Q: What surface does this nanobody cover on its target, the pyrimidine/purine nucleoside phosphorylase from Nitrosomonadales?

Target: MSDRIDNVSVGKKANVFFDGKCVSHSVFFPDGSRKTVGVVLPHSKLTFNVGTPELMEISGGTCQVRIAGESGFKTYAEGSSFSVAANGSFDIHTDADAVHYVCSFG

Starting binder: QVQLQESGGGLVQAGGSLRLSCAASGNISNIGYMGWYRQAPGKEREFVAGIEGDLTLYADSVKGRFTISRDNAKNTVYLQMNSLKPEDTAVYYCAAEDLMTHRRYWGQGTQVTVSS

Modelled complex:
Amino acid sequence: MSDRIDNVSVGKKANVFFDGKCVSHSVFFPDGSRKTVGVVLPHSKLTFNVGTPELMEISGGTCQVRIAGESGFKTYAEGSSFSVAANGSFDIHTDADAVHYVCSFG
Amino acid sequence: QVQLQESGGGLVQAGGSLRLSCAASGNISNIGYMGWYRQAPGKEREFVAGIEGDLTLYADSVKGRFTISRDNAKNTVYLQMNSLKPEDTAVYYCAAEDLMTHRRYWGQGTQVTVSS
């Protein structure tokens, strides 16, 4: 996984969720498709509901993730990823470090 | 639930103009991205223009001729289409996406026909 995304337009205003515990920016490709690049702050326990299929790629830090329908939490570190089906959900827990991610969807 | 209602389509001669509107209603508090797509008969749906906040994006085929804008007070996105060409003939669809869940919602489409 490269350290950067090239040839994109970036939305300057951040998306702020969960009272500031999750912050992301939309990045747009020339064909109109979109991803988000974001951060979950340290010491967060969040639940995300997913409307369209998602791929969450961890680009920094380490988190614990429980995908709905699966038995428990698994550890995801930098360079790892997980997928969530349409209309699914996942819990994400962070410890002392912030967790950085790229979310692809659709 | 989010509902999208397009209007403003019709028949126009080449070189003419049309303005499409798409009004969003329902549970729209988390809708960020809105955009226009089009599909001509026998072709795949293609991106036309999109807007999120102040960021606007255009397909190369419409740059300089089409302008997307948004009235946040009315929860409505517009597509001003100038210098229309027969190849712009298509059904135009409005799309909106939830910022958090990324669920995409589609309108029913409005026909634009550009005669030569």

A: Mostly strands and adjoining loops, where target Phe17, Phe18, Phe28 and Phe105 lie among polar residues such as Ser26, Arg34 and Glu54. Numbering is sequential along each chain. All structures and binding effects here are computed, not measured.

Q: Binder Leu57, in CDR2, rests against target Phe28. Should the Leu57 to Ile variant bind worse than the start?

A: No, it is predicted to bind better and becomes the baseline. Ile57 still touches Phe28, so its branching may simply fit better.

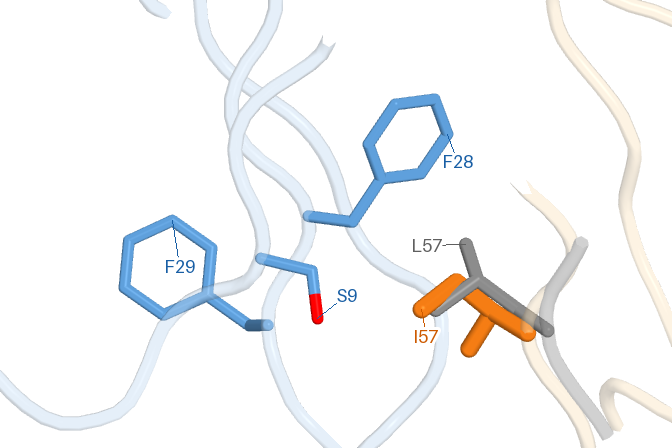
Leu57 to Ile (old side chain gray, new orange), with target Ser9, Phe28 and Phe29 in blue. In every panel, a dashed line is a polar contact in that particular model; a bond that most other predictions lack is treated as absent in the text.

Q: In CDR3, Met100 touches target Phe17 and Phe18. Is binding impaired by Met100 to Leu?

A: No, predicted binding is preserved, and the baseline stays. Leucine also reaches target Phe48, without evident benefit.

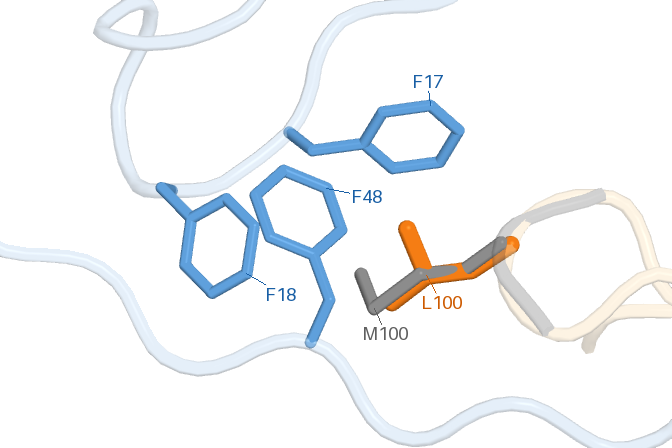
Met100 to Leu, with target Phe17, Phe18 and Phe48.

Q: CDR1's Tyr33 meets target Phe28 and Arg34, CDR2's Leu55 meets target Ser9 and Phe28, and CDR3's Arg103 meets target Gly51. Should Tyr33 to Trp, Leu55 to Phe and Arg103 to His leave binding intact, or change it?

A: Change it, much for the worse in the prediction, with no reliable placement of the binder. Larger rings might crowd Phe28, but no mutation can be singled out.

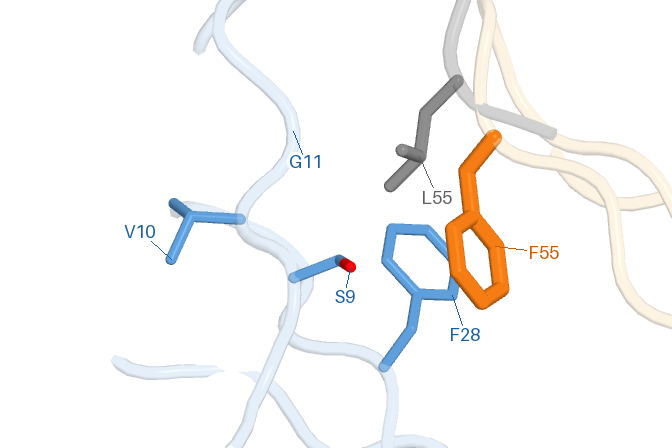
Leu55 to Phe, with target Ser9, Val10, Gly11 and Phe28.

Q: CDR3's Leu99 lies against target Phe17. Should Leu99 to Lys bind worse than the baseline?

A: Yes, it is predicted to be far worse, and its position is uncertain. A charge probably suits this hydrophobic contact poorly.

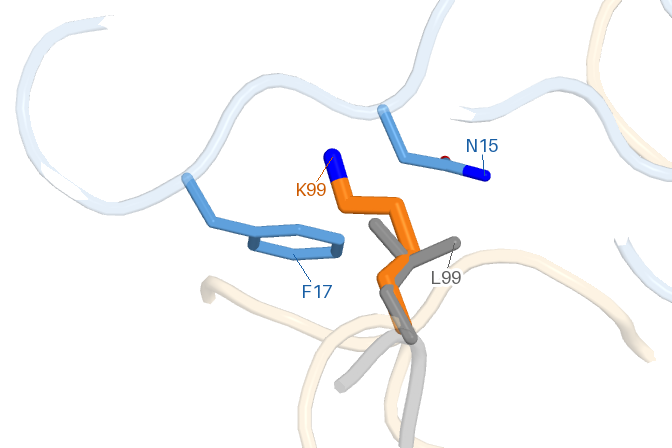
Leu99 to Lys, with target Asn15 and Phe17.

Q: CDR2's Glu52 hydrogen-bonds to target Ser26, touches Phe28 and forms a salt bridge with Arg34. CDR3's Thr101 touches target Asn49 and Val50 and bonds to Gly51, backbone to backbone. Do Glu52 to Asp and Thr101 to Leu impair binding?

A: Yes, severely, as modelled, leaving no dependable structure. Aspartate may fall short of its partners, or leucine may disturb the backbone pairing.

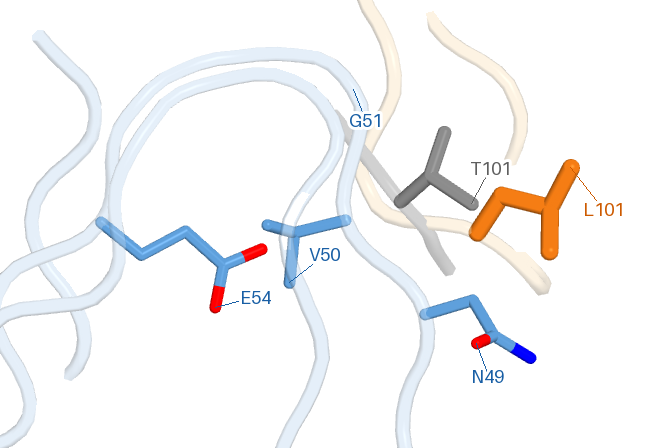
Thr101 to Leu, with target Asn49, Val50, Gly51 and Glu54.

Q: Binder Ile57 contacts target Phe28, and binder Arg103 target Gly51. Would Ile57 to Leu with Arg103 to Ser change binding?

A: Yes, predicted binding worsens. Leu57 keeps Phe28, Ser103 only grazes target Gly51 and Thr52, and binder Met100 loses target Phe18. Undoing the earlier gain plausibly contributes.

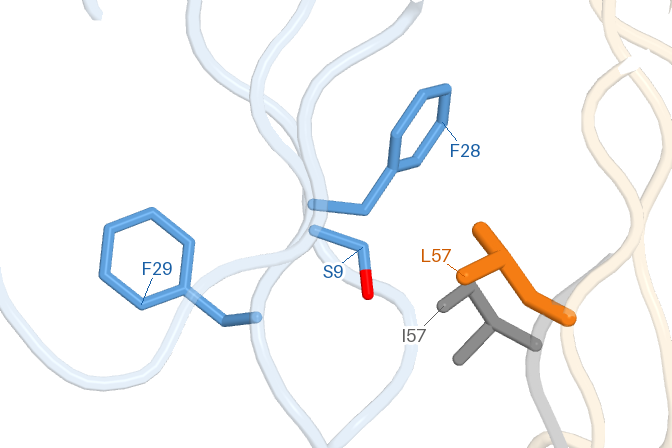
Ile57 to Leu, with target Ser9, Phe28 and Phe29.

Q: In CDR3, His102 leans on target Phe105, and Arg104 sits near the similarly charged target Arg34. Should His102 to Leu with Arg104 to Lys bind worse?

A: Yes, far worse by prediction, with no trustworthy arrangement. Lysine keeps the charge, so the lost histidine ring is the likelier cause, though unproven.

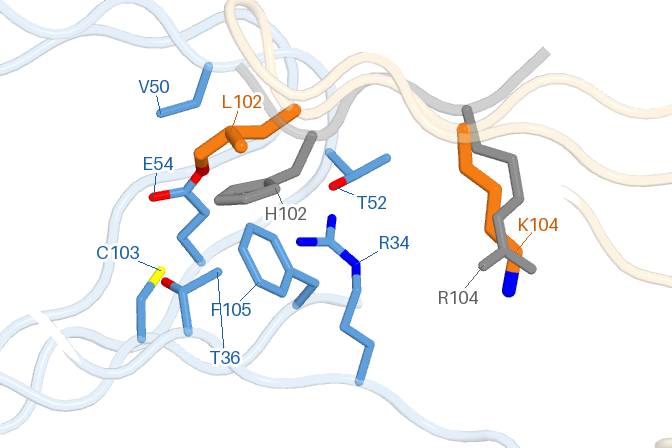
His102 to Leu and Arg104 to Lys, with target Arg34, Glu54 and Phe105.

Q: Is binding impaired by Glu52 to Gln, given that glutamate's contacts with target Ser26, Phe28 and Arg34?

A: Not at all; predicted binding is enhanced, and this becomes the baseline. Glutamine keeps the Ser26 hydrogen bond and Phe28 contact without the salt bridge. A neutral amide may be easier to bury beside that ring.

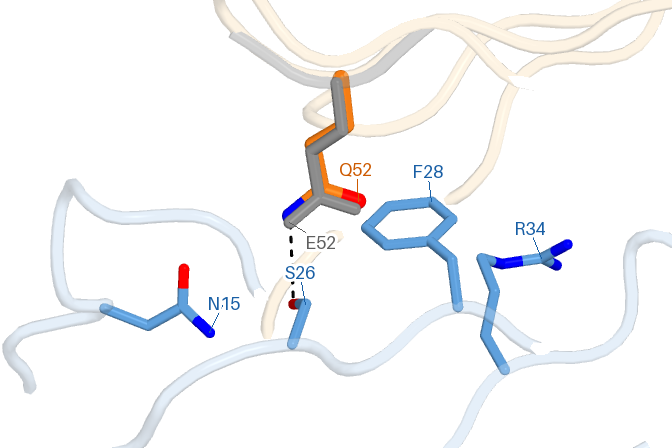
Glu52 to Gln, with target Asn15, Ser26, Phe28 and Arg34.

Q: Binder Leu99 now touches target Asn15. Should I expect Leu99 to Tyr to leave binding intact?

A: No, computed binding is far worse, and the binder has no clear placement. Taken with lysine, this suggests the site prefers a compact, nonpolar side chain.

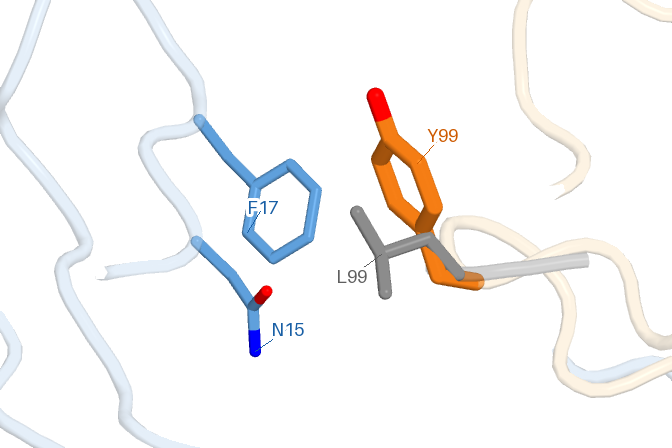
Leu99 to Tyr, laid onto the earlier pose, with target Asn15 and Phe17.

Q: Binder Met100 touches target Phe17 and Phe18. Binder His102 and Arg103 hydrogen-bond to target Glu54 and Asn87 and touch Phe105 and Gly51, respectively. Should Met100 to Leu, His102 to Trp and Arg103 to Tyr together bind worse?

A: Yes, the prediction is far worse, too uncertain to show contacts. Two bulky aromatics may not fit along this loop.

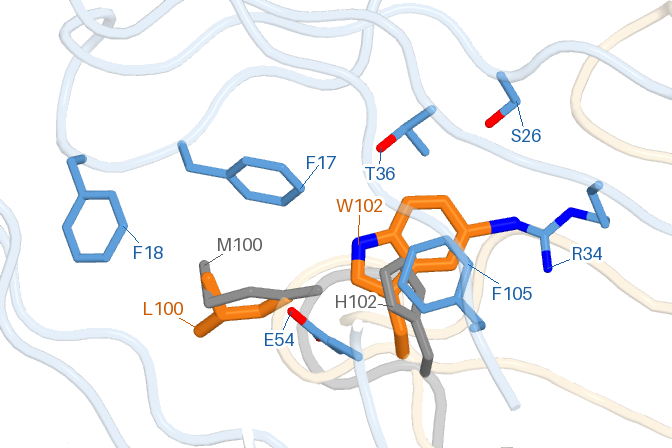
His102 to Trp and Met100 to Leu, with target Phe17, Phe18, Glu54 and Phe105.

Q: From those same contacts, is binding impaired by just Met100 to Leu and His102 to Leu?

A: Yes, heavily, in a prediction that gives no settled complex. Leu100 alone is tolerated, which points to position 102, where leucine cannot hydrogen-bond to target Glu54.

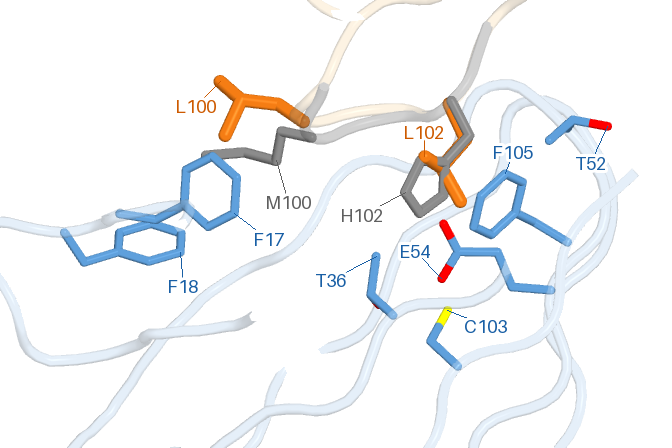
His102 to Leu and Met100 to Leu, laid onto the earlier pose, with target Phe17, Phe18, Glu54 and Phe105.

Q: CDR2's Asp54 has no lasting contact, while Met100 still meets target Phe17 and Phe18. Would Asp54 to Glu with Met100 to Leu leave binding intact, or change it?

A: Change it, for the better as modelled, and both join the baseline. Leu100 adds target Phe48, while binder Glu54 finds no steady partner. Since Leu100 alone is neutral on an earlier baseline, the contacts don't explain the gain.

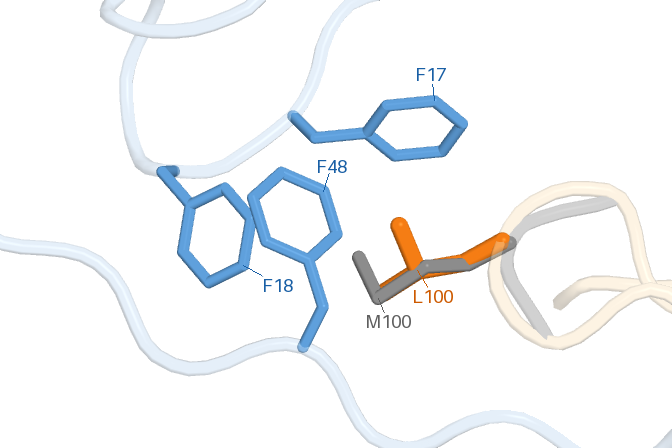
Met100 to Leu, with target Phe17, Phe18 and Phe48.

Q: Binder Tyr33 lies against target Phe28 and Arg34. Should Tyr33 to Arg bind worse?

A: Yes, it is expected to bind far worse, with no credible placement. Repulsion from Arg34 and loss of the aromatic ring are both plausible causes.

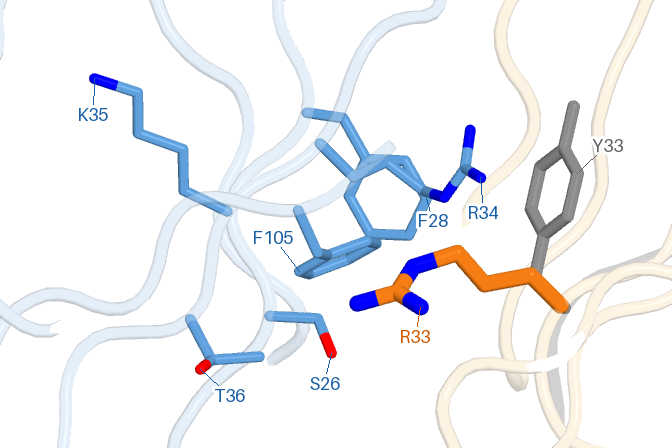
Tyr33 to Arg, laid onto the earlier pose, with target Phe28 and Arg34.

Q: Binder Leu55 touches target Ser9, Val10 and Phe28. Is binding impaired by Leu55 to Val?

A: No, predicted binding improves, and valine is kept. It touches only Phe28, which binder Tyr33 no longer contacts. Fewer contacts don't explain a gain, though a smaller side chain may ease crowding.

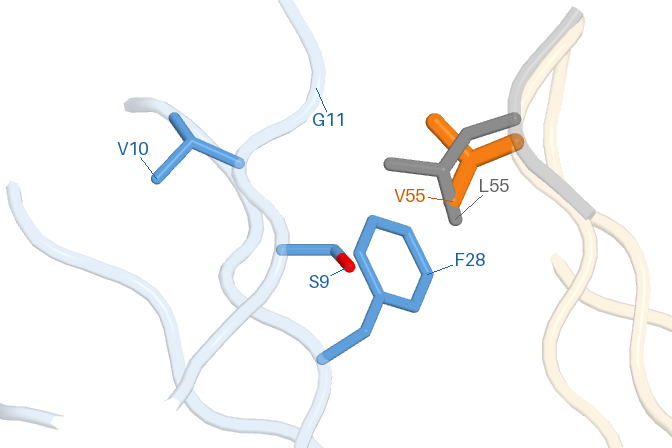
Leu55 to Val, with target Ser9, Val10, Gly11 and Phe28.

Q: Binder Gln52 and Val55 both touch target Phe28, and Gln52 hydrogen-bonds to target Ser26. Should Gln52 to Arg with Val55 to Ile change binding?

A: Yes, modelled binding falls sharply, and the geometry is unresolved. Both side chains grow, and arginine may repel target Arg34, but their effects can't be separated.

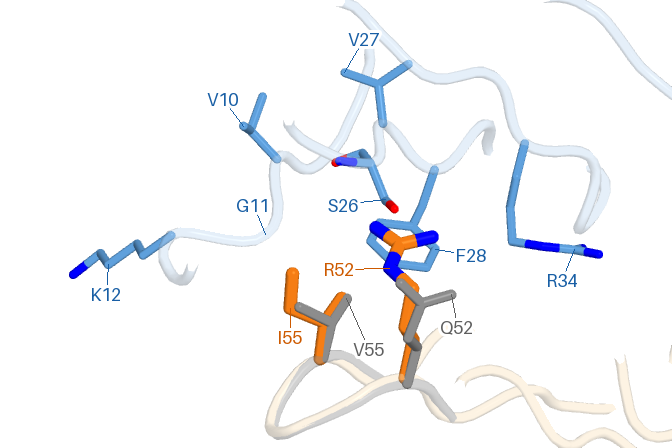
Gln52 to Arg and Val55 to Ile, laid onto the earlier pose, with target Ser26, Phe28 and Arg34.

Q: In CDR1, Asn30 has no stable contact and Tyr33 touches target Arg34; CDR2's Tyr58 brushes target Pro30. Should Asn30 to Gly, Tyr33 to Trp and Tyr58 to Glu together bind worse?

A: No, the variant is predicted to bind better, and all three carry forward. Trp33 spans target Phe28 and Arg34, Gly30 and Glu58 lack steady contacts, and binder Arg103 loses target Gly51. The broader ring may help, but it is never tested alone.

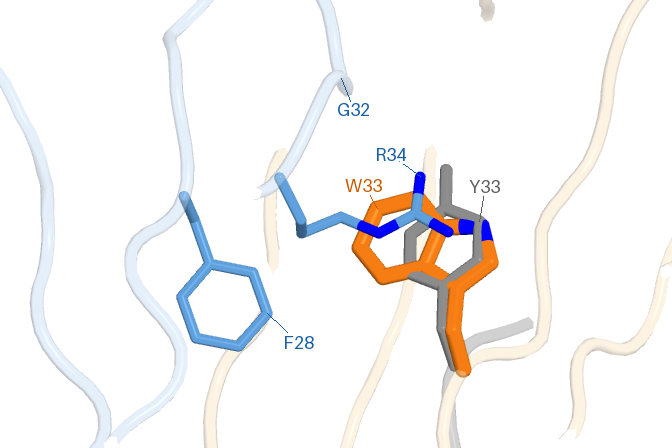
Tyr33 to Trp, with target Phe28, Gly32 and Arg34.

Q: CDR3's Glu97 forms a salt bridge with target Arg34 and touches Phe105. Is binding impaired by Glu97 to Leu?

A: Yes, predicted binding is greatly impaired, with no convincing complex. Leucine probably leaves Arg34 without a countercharge.

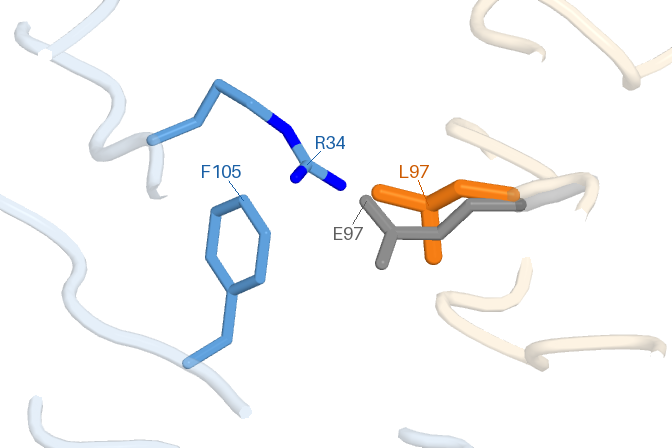
Glu97 to Leu, laid onto the earlier pose, with target Arg34 and Phe105.

Q: Which design comes out best overall?

A: The one carrying Gly30, Trp33, Gln52, Glu54, Val55, Ile57, Glu58 and Leu100. It is predicted to bind far better than the start, with a confidently modelled interface.

Its sequence: QVQLQESGGGLVQAGGSLRLSCAASGNISGIGWMGWYRQAPGKEREFVAGIQGEVTIEADSVKGRFTISRDNAKNTVYLQMNSLKPEDTAVYYCAAEDLLTHRRYWGQGTQVTVSS

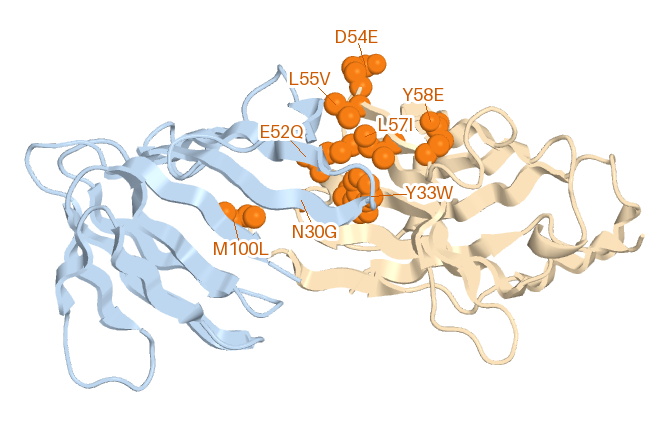
The final complex, with target pale blue, binder pale orange and side chains differing from the start as orange spheres.

Q: What does this target want from a binder?

A: The predictions favor surrounding target Phe28 with an aromatic at binder position 33, branched aliphatics Val55 and Ile57, and a neutral Gln52 that hydrogen-bonds to target Ser26. Framework Phe47, never varied, covers target Asp31 and Gly32.

In CDR3, they favor Glu97 paired with target Arg34, Leu99 against target Phe17, and leucine or methionine at 100 against target Phe17 and Phe18. They also favor keeping Thr101, with its backbone bond to target Gly51, and His102, which meets target Glu54 and Phe105.

They argue against arginine at binder position 33, lysine or tyrosine at 99, and leucine at 97. Replacing His102 or putting arginine at 52 also looks unfavorable, though that evidence comes only from combined mutations.